# Side-chain substitutions in a minibinder against a YkgJ family protein

The target is a YkgJ family cysteine cluster protein from Campylobacterales.

Target sequence: MLKKPGFDYCFDSSKCEVCGAKCCTGDSGYIWINEAEMESLSSHLKLSLSEFKKLFTYRVGVRFSLKEKEYNGAYACLFFDENNKNCSVYEFRPKQCRTFPFWDYFKKHFNELEKECIGVERL

Starting binder: GMSLRDRYDNYIKREVWKRASKYRPDDMSDEELELMIEEALYEFSDYPGEEDAIVEYVIEQLKNR

A model of the two together, with the target as the first chain:
């Protein structure tokens, strides 16, 4: 069980094994990734930063988003492993994915989080 | 519907704007403030657990303009 100061809920990451990675699938949306994160992930994949940007990202104004793919009539992150139902680059996830489910937004909207993440529990 | 990630992005942009806009220089447009906020979010990688830190960072940038 993970806890974070200032949050009135905890997170059991072991539940992700049975969840089917609902945080990586569903409605289309931006999956923000910054320059340092792209450098780290591209290095892990043995690609130049330029090759990584072309294959896995697209630009949105001053920011970059990871690409998505169609999955089960909706969308999934391009790095979602459809066979294992998990992130294929878990240890290199962008900070947005790495900090989930502890976002300040959910301090006042826990019911929205609870609907999509079976691992959270109000303390 | 809208993804949880996009809901957070809308929330944090709105909160940063609300808390920081009174510190902007008189000659800064709304569009310039929006860009500064987008750049700050890019630097922080949309780090949602740090709303206060993002706001303070943007305020500091505004005071240094």
């Amino acid at each position: 069980m993970l806890k974070k100061p200032g949050f009135d809920y905890c997170f059991d990451s072991s539940k992700c094994e049975v969840c089917g990675a609902k945080c990586c699938t569903g409605d289309s949306g931006y999956i923000w990734i910054n320059e340092a994160e792209m450098e780290s992930l591209s290095s892990h994949l043995k690609l130049s930063l330029s090759e990584f940007k072309k294959l896995f990202t697209y630009r949105v104004g001053v920011r970059f988003s990871l690409k998505e793919k169609e999955y089960n009539g909706a969308y999934a992150c391009l790095f979602f492993d459809e066979n294992n139902k998990n992130c294929s680059v878990y240890e290199f996830r962008p900070k947005q994915c790495r900090t989930f489910p502890f976002w300040d937004y959910f301090k006042k909207h826990f019911n929205e989080l609870e609907k999509e993440c079976i691992g959270v529990e109000r303390l | 519907g809208m993804s949880l990630r996009d809901r957070y992005d809308n929330y944090i942009k709105r909160e940063v704007w609300k808390r920081a806009s009174k510190y902007r220089p008189d000659d800064m447009s709304d569009e310039e403030l929006e860009l500064m906020i987008e750049e700050a979010l890019y630097e922080f990688s949309d780090y949602p657990g740090e709303e206060d830190a993002i706001v303070e960072y943007v305020i500091e940038q505004l005071k240094n303009r």

No binding measurements enter this account; every structure and effect is a prediction.

## Trial 1: L4→F and Y42→H

In the binder's first helix, L4 rests against target F100, F106 and E116; in the second, Y42 contacts target N34, R63 and F64 and hydrogen-bonds to E35. The variant is predicted to bind about as well as the starting design, which remains the current lead. F4 exchanges F106 for W103, while H42 keeps only N34 and R63. Either both substitutions are tolerated or their effects cancel.

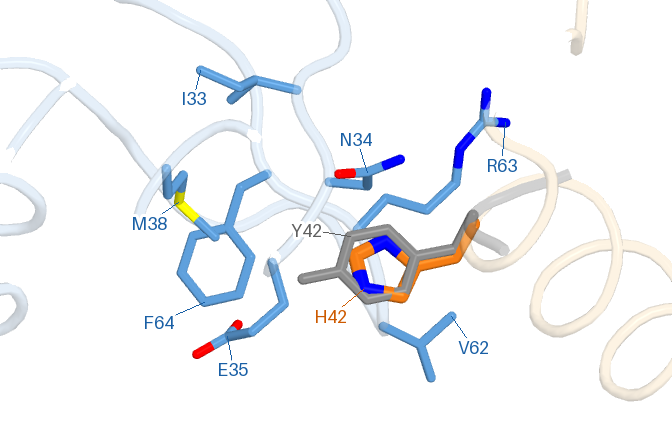
Y42→H near target N34, E35, R63 and F64, with the old side chain gray, the new one orange and target residues blue. The close-ups each come from a single predicted structure, whose polar contacts are dashed; only those that persist from model to model count as bonds in the text.

## Trial 2: R7→I, E38→D and E50→Q

Binder R7 lies against target Y105 and pairs with E112, binder E38 pairs with target R63, and binder E50 grazes target D104. Together, the substitutions are predicted to hinder binding. D38 keeps its salt bridge and Q50 remains peripheral. I7 meets target W103, Y105 and F106 but cannot pair with E112, a plausible though unisolated cause.

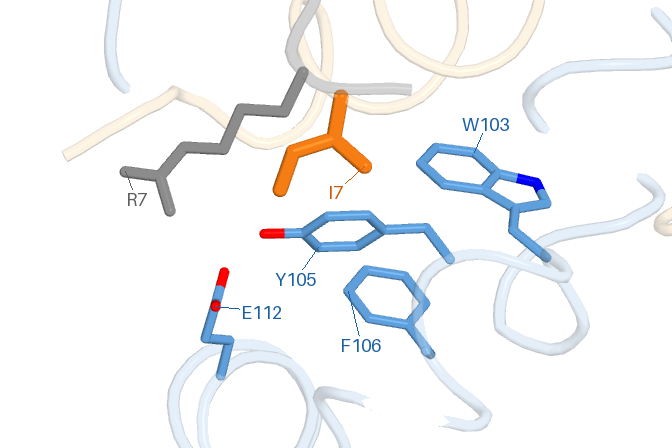
R7→I with target W103, Y105, F106 and E112.

## Trial 3: D9→N

Binder D9, in the first helix, hydrogen-bonds to target W32 and forms a salt bridge with R63. The mutant should bind less avidly than the current lead. N9 still touches W32 but loses that hydrogen bond, and offers R63 only a neutral one. Since the side chains are similar in size, the charge probably matters.

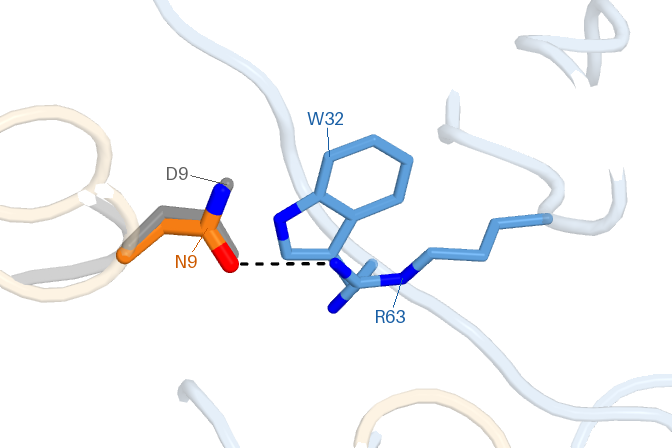
D9→N with target W32 and R63.

## Trial 4: S3→H

Binder S3 sits against target loop residue D27. With histidine here, predicted binding stays where it was, and the lead is unchanged. H3 keeps the contact, and the binder's N-terminus gains others, but binder D9 loses its hydrogen bond to target W32, perhaps offsetting them.

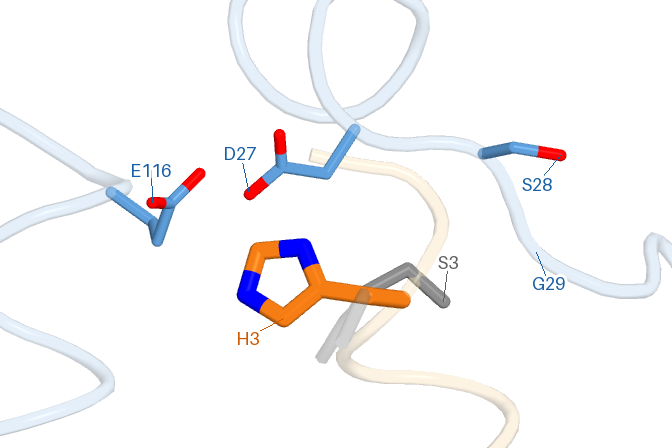
S3→H with target D27, S28 and G29.

## Trial 5: G1→S, Y11→N and E39→D

Binder G1, Y11 and E39 respectively brush target D27, pack against Y105 and contact V62. The substitutions may render the binder far less potent than the current lead. The model cannot place this variant reliably. Losing the aromatic surface of Y11 is one possible cause, but the effects cannot be separated.

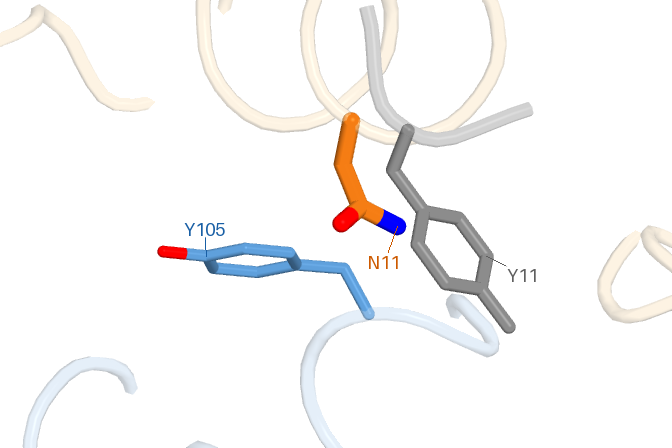
Y11→N with target Y105.

## Trial 6: L4→D and R7→L

Binder L4 nestles among target F100, F106 and E116, while R7 engages target Y105 and E112. The variant is predicted to bind worse, and no dependable arrangement emerges. Aspartate would bring negative charge close to aromatic rings and E116, and leucine cannot pair with E112; either could contribute.

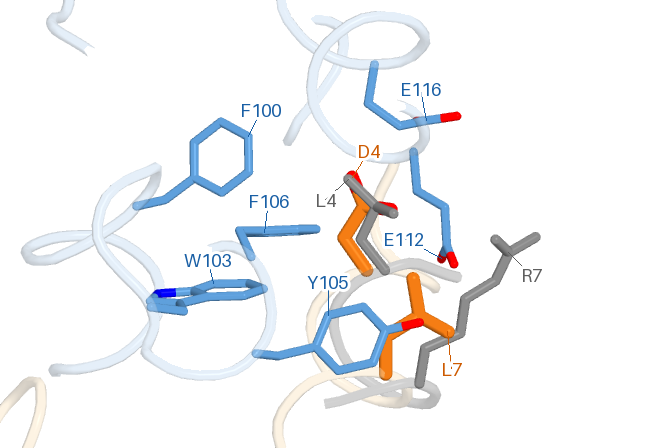
L4→D and R7→L with target F100, Y105, F106, E112 and E116.

## Trial 7: Y42→N

Binder Y42 spreads across target N34, E35, R63 and F64. The variant is predicted to be a stronger binder and becomes the current lead. N42 touches R63 and hydrogen-bonds to N34 through its backbone. Elsewhere, binder L35 reaches target V62 and binder E50 pairs with target K95. The smaller residue may let the helices settle more favorably.

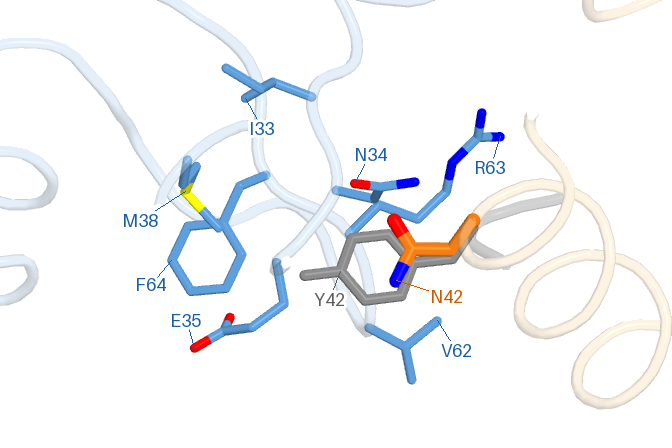
Y42→N with target N34, E35, R63 and F64.

## Trial 8: L4→Q

In the current lead, binder L4 contacts target F106 and E116. Glutamine is predicted to hinder binding severely, leaving the binder's placement uncertain. This single substitution suggests that the site needs a hydrophobic side chain, consistent with the variants carrying phenylalanine and aspartate.

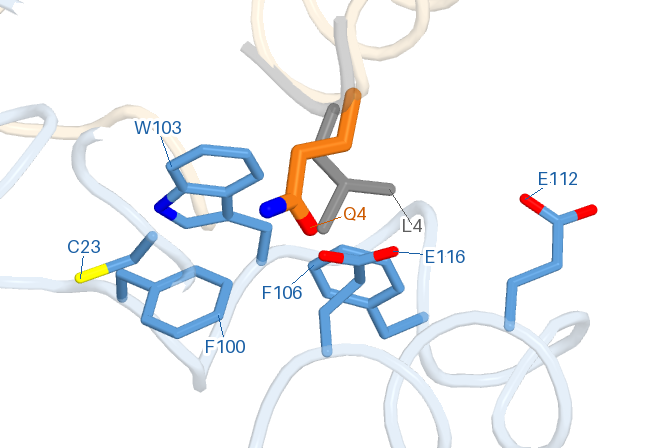
L4→Q with target F100, W103, F106 and E116.

## Trial 9: S3→A and D6→N

Binder S3 skims the target's D27–G29 loop, and D6 touches target G29 and hydrogen-bonds to the Y30 backbone. The mutant should bind more avidly and becomes the current lead. A3 makes a backbone hydrogen bond with D27, while N6 keeps the Y30 bond and packs there too. Binder G1 and M2 also gain contacts, as they did without benefit in trial 4. Removing negative charge near D27 may help, but neither substitution is isolated.

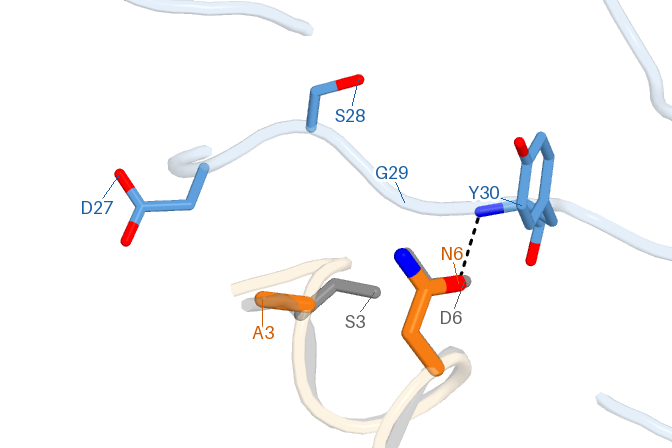
D6→N and S3→A with target D27, S28, G29 and Y30.

## Trial 10: R7→K

Binder R7 forms a salt bridge with target E112. With lysine, predicted binding stays about the same, so arginine is retained. K7 preserves the bridge, suggesting that positive charge matters more than the group carrying it.

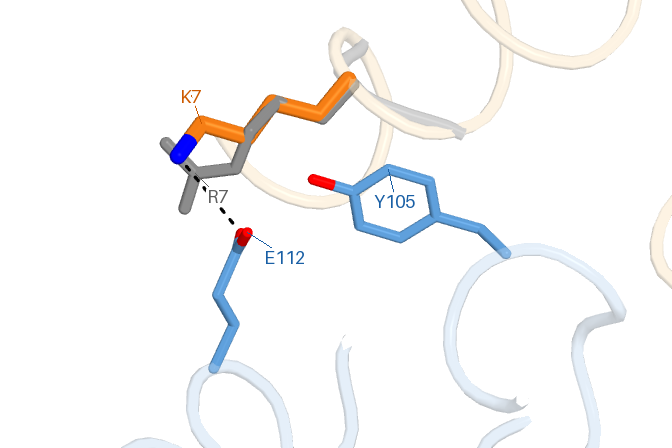
R7→K with target Y105 and E112.

## Trial 11: N42→K and Y47→Q

Binder N42 contacts target N34 and R63, and Y47, in the following loop, lies against target K95. The pair may render the binder less potent than the current lead. K42 shifts toward target V62 and Q47 finds no stable partner, while the binder's N-terminus loses backbone bonds to target D27. Positive charge beside R63 or loss of the tyrosine ring could be responsible.

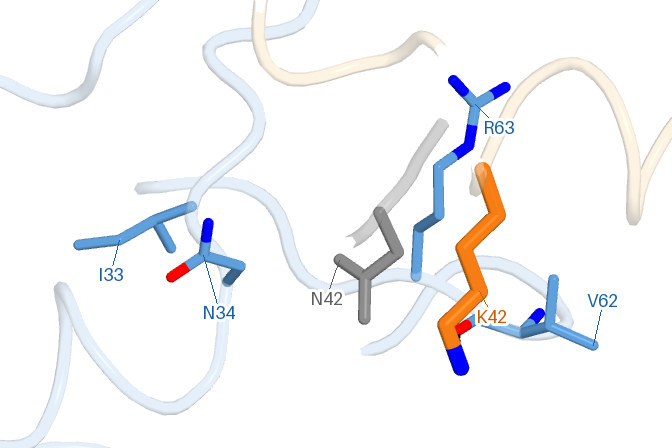
N42→K with target N34, V62 and R63.

## Trial 12: E50→R and E51→Y

Binder E50 and E51, in the third helix, hydrogen-bond through their backbones to target D104, despite sharing its charge. The variant is predicted to bind worse. Y51 packs against D104 and R50 hardly reaches it; both lose their hydrogen bonds, although binder G49 gains one. Backbone positioning may outweigh relief of charge repulsion here.

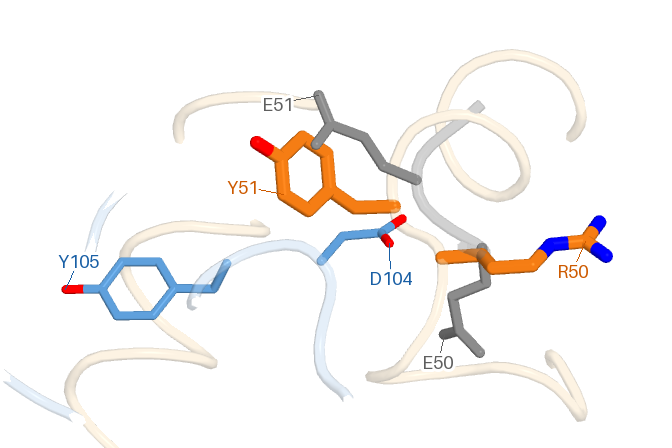
E51→Y and E50→R with target D104 and Y105.

## Trial 13: L4→I

Binder L4 lies against target F106 and E116. The variant is predicted to bind much like the current lead, which keeps leucine. I4 retains both contacts and adds target W103, supporting a need for hydrophobicity with some freedom of shape.

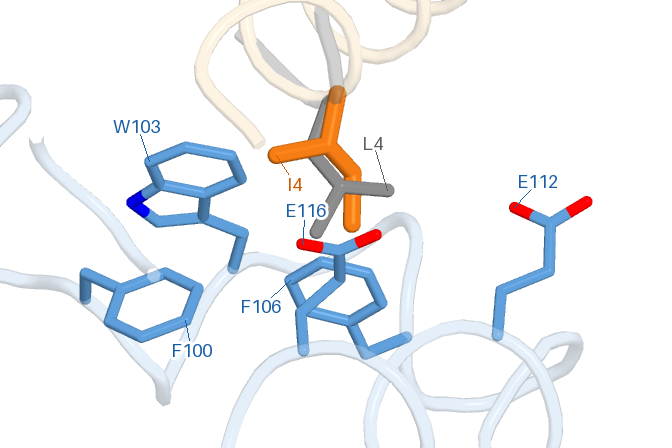
L4→I with target W103, F106 and E116.

## Trial 14: G1→S, Y8→Q and L35→V

Binder G1 makes backbone hydrogen bonds to target K22, T25 and E116, Y8 packs against target W103 and Y105, and L35 touches target V62. The combination is predicted to help binding and becomes the current lead. S1 adds a side-chain bond to E116, Q8 keeps its packing and bonds to the Y105 backbone, and V35 withdraws from V62. The new hydrogen bonds may explain the gain. G1→S is evidently tolerable in this setting, which casts suspicion on its partners in trial 5.

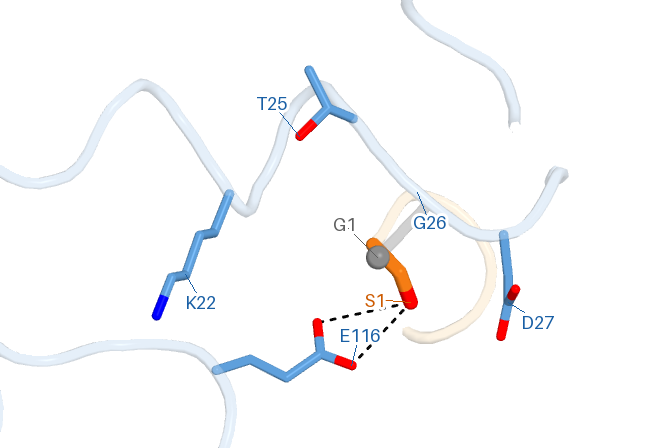
G1→S with target K22, T25, G26, D27 and E116.

## Trial 15: M2→L, A3→S and S45→E

Binder M2 fills a site including target C24, I31, Y75 and C77, A3 bonds to the target D27 backbone, and S45 grazes target K95. The mutant should bind about as the current lead does, and is not carried forward. L2 preserves most of the packing, S3 keeps the backbone bond, and E45 forms no salt bridge with K95, so little changes at the interface.

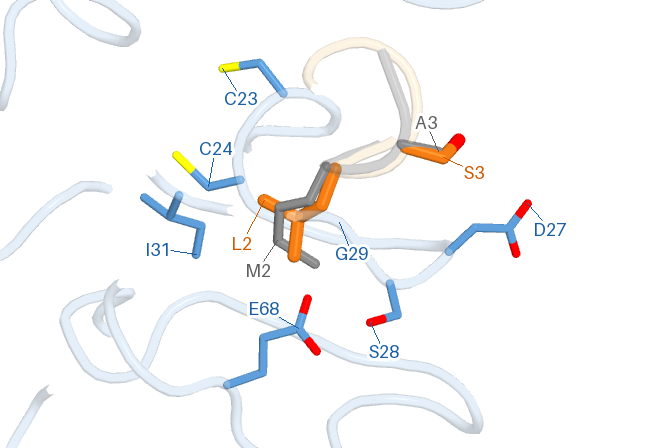
M2→L and A3→S with target C24, D27, I31 and E68.

## Trial 16: D46→N and E50→M

Binder loop residue D46 lightly touches target K95 and T99, and E50 bonds through its backbone to target D104. Predicted binding gets better, making this the current lead. N46 has no persistent contact, M50 keeps the backbone bond, and binder P48 gains target F7. Shedding negative charge near D104 while preserving that bond may help, though the contacts offer no firm explanation.

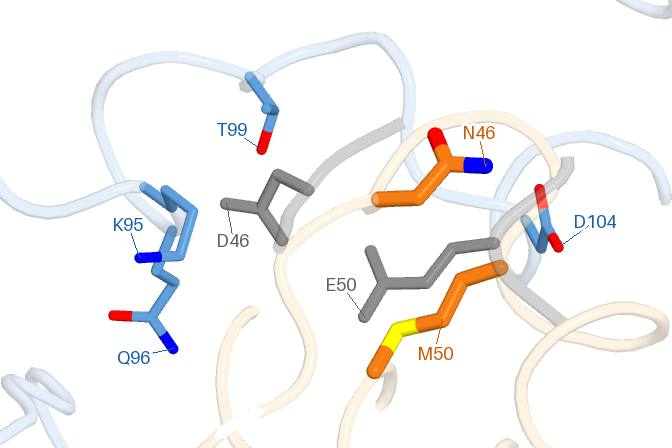
D46→N and E50→M with target K95, T99 and D104.

## Trial 17: D9→E and P48→T

Binder D9 engages target W32 and R63, and P48 rests against target F7 and T99. The substitutions may leave the binder about as potent as the current lead, which is retained. E9 loses the W32 hydrogen bond but, unlike N9, keeps the salt bridge. T48 trades T99 for target K4 and F102, bonding to the latter's backbone, which could be compensating.

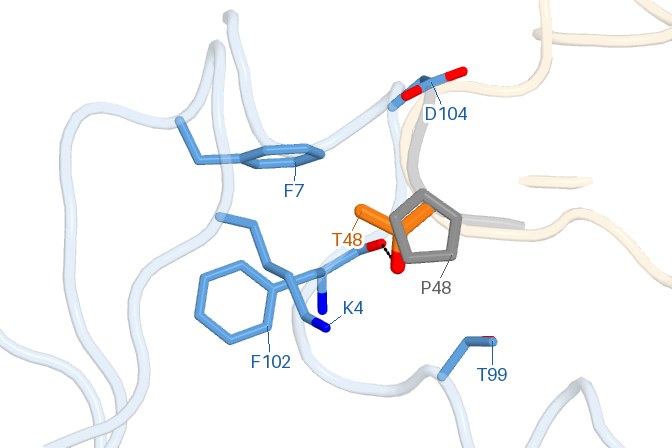
P48→T with target K4, F7, T99 and F102.

## The final design and what the target favors

The best design is that of trial 16, combining Y42→N, S3→A, D6→N, G1→S, Y8→Q, L35→V, D46→N and E50→M. It is predicted to bind far better than the starting design, with a confidently modelled interface.

Final binder: SMALRNRQDNYIKREVWKRASKYRPDDMSDEELEVMIEEALNEFSNYPGMEDAIVEYVIEQLKNR

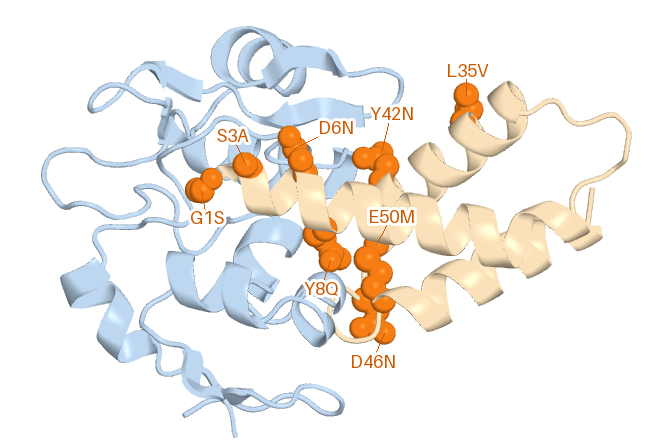
The whole final complex, with the target pale blue, the binder pale orange and side chains that differ from the start shown as orange spheres.

The predictions favor an interface carried largely by the binder's first helix. They prefer a hydrophobic residue at position 4 against target F106, a positive one at 7 for E112, and an acidic one at 9 for R63. Methionine or leucine suits position 2, and the unvaried R5 reaches target C23, Q96 and W103. On evidence from combined substitutions, S1, N6 and Q8 supply useful hydrogen bonds, and Y11 is worth keeping against target Y105.

Beyond that helix, the predictions favor asparagine over tyrosine at binder position 42, an acid at 38 for target R63, and backbone hydrogen bonds from positions 49–51 to target D104. They most clearly discourage a polar residue at position 4 and loss of charge at 9. More tentatively, they disfavor an uncharged residue at 7, lysine at 42 together with loss of Y47, and substitutions that disturb the backbone beside D104.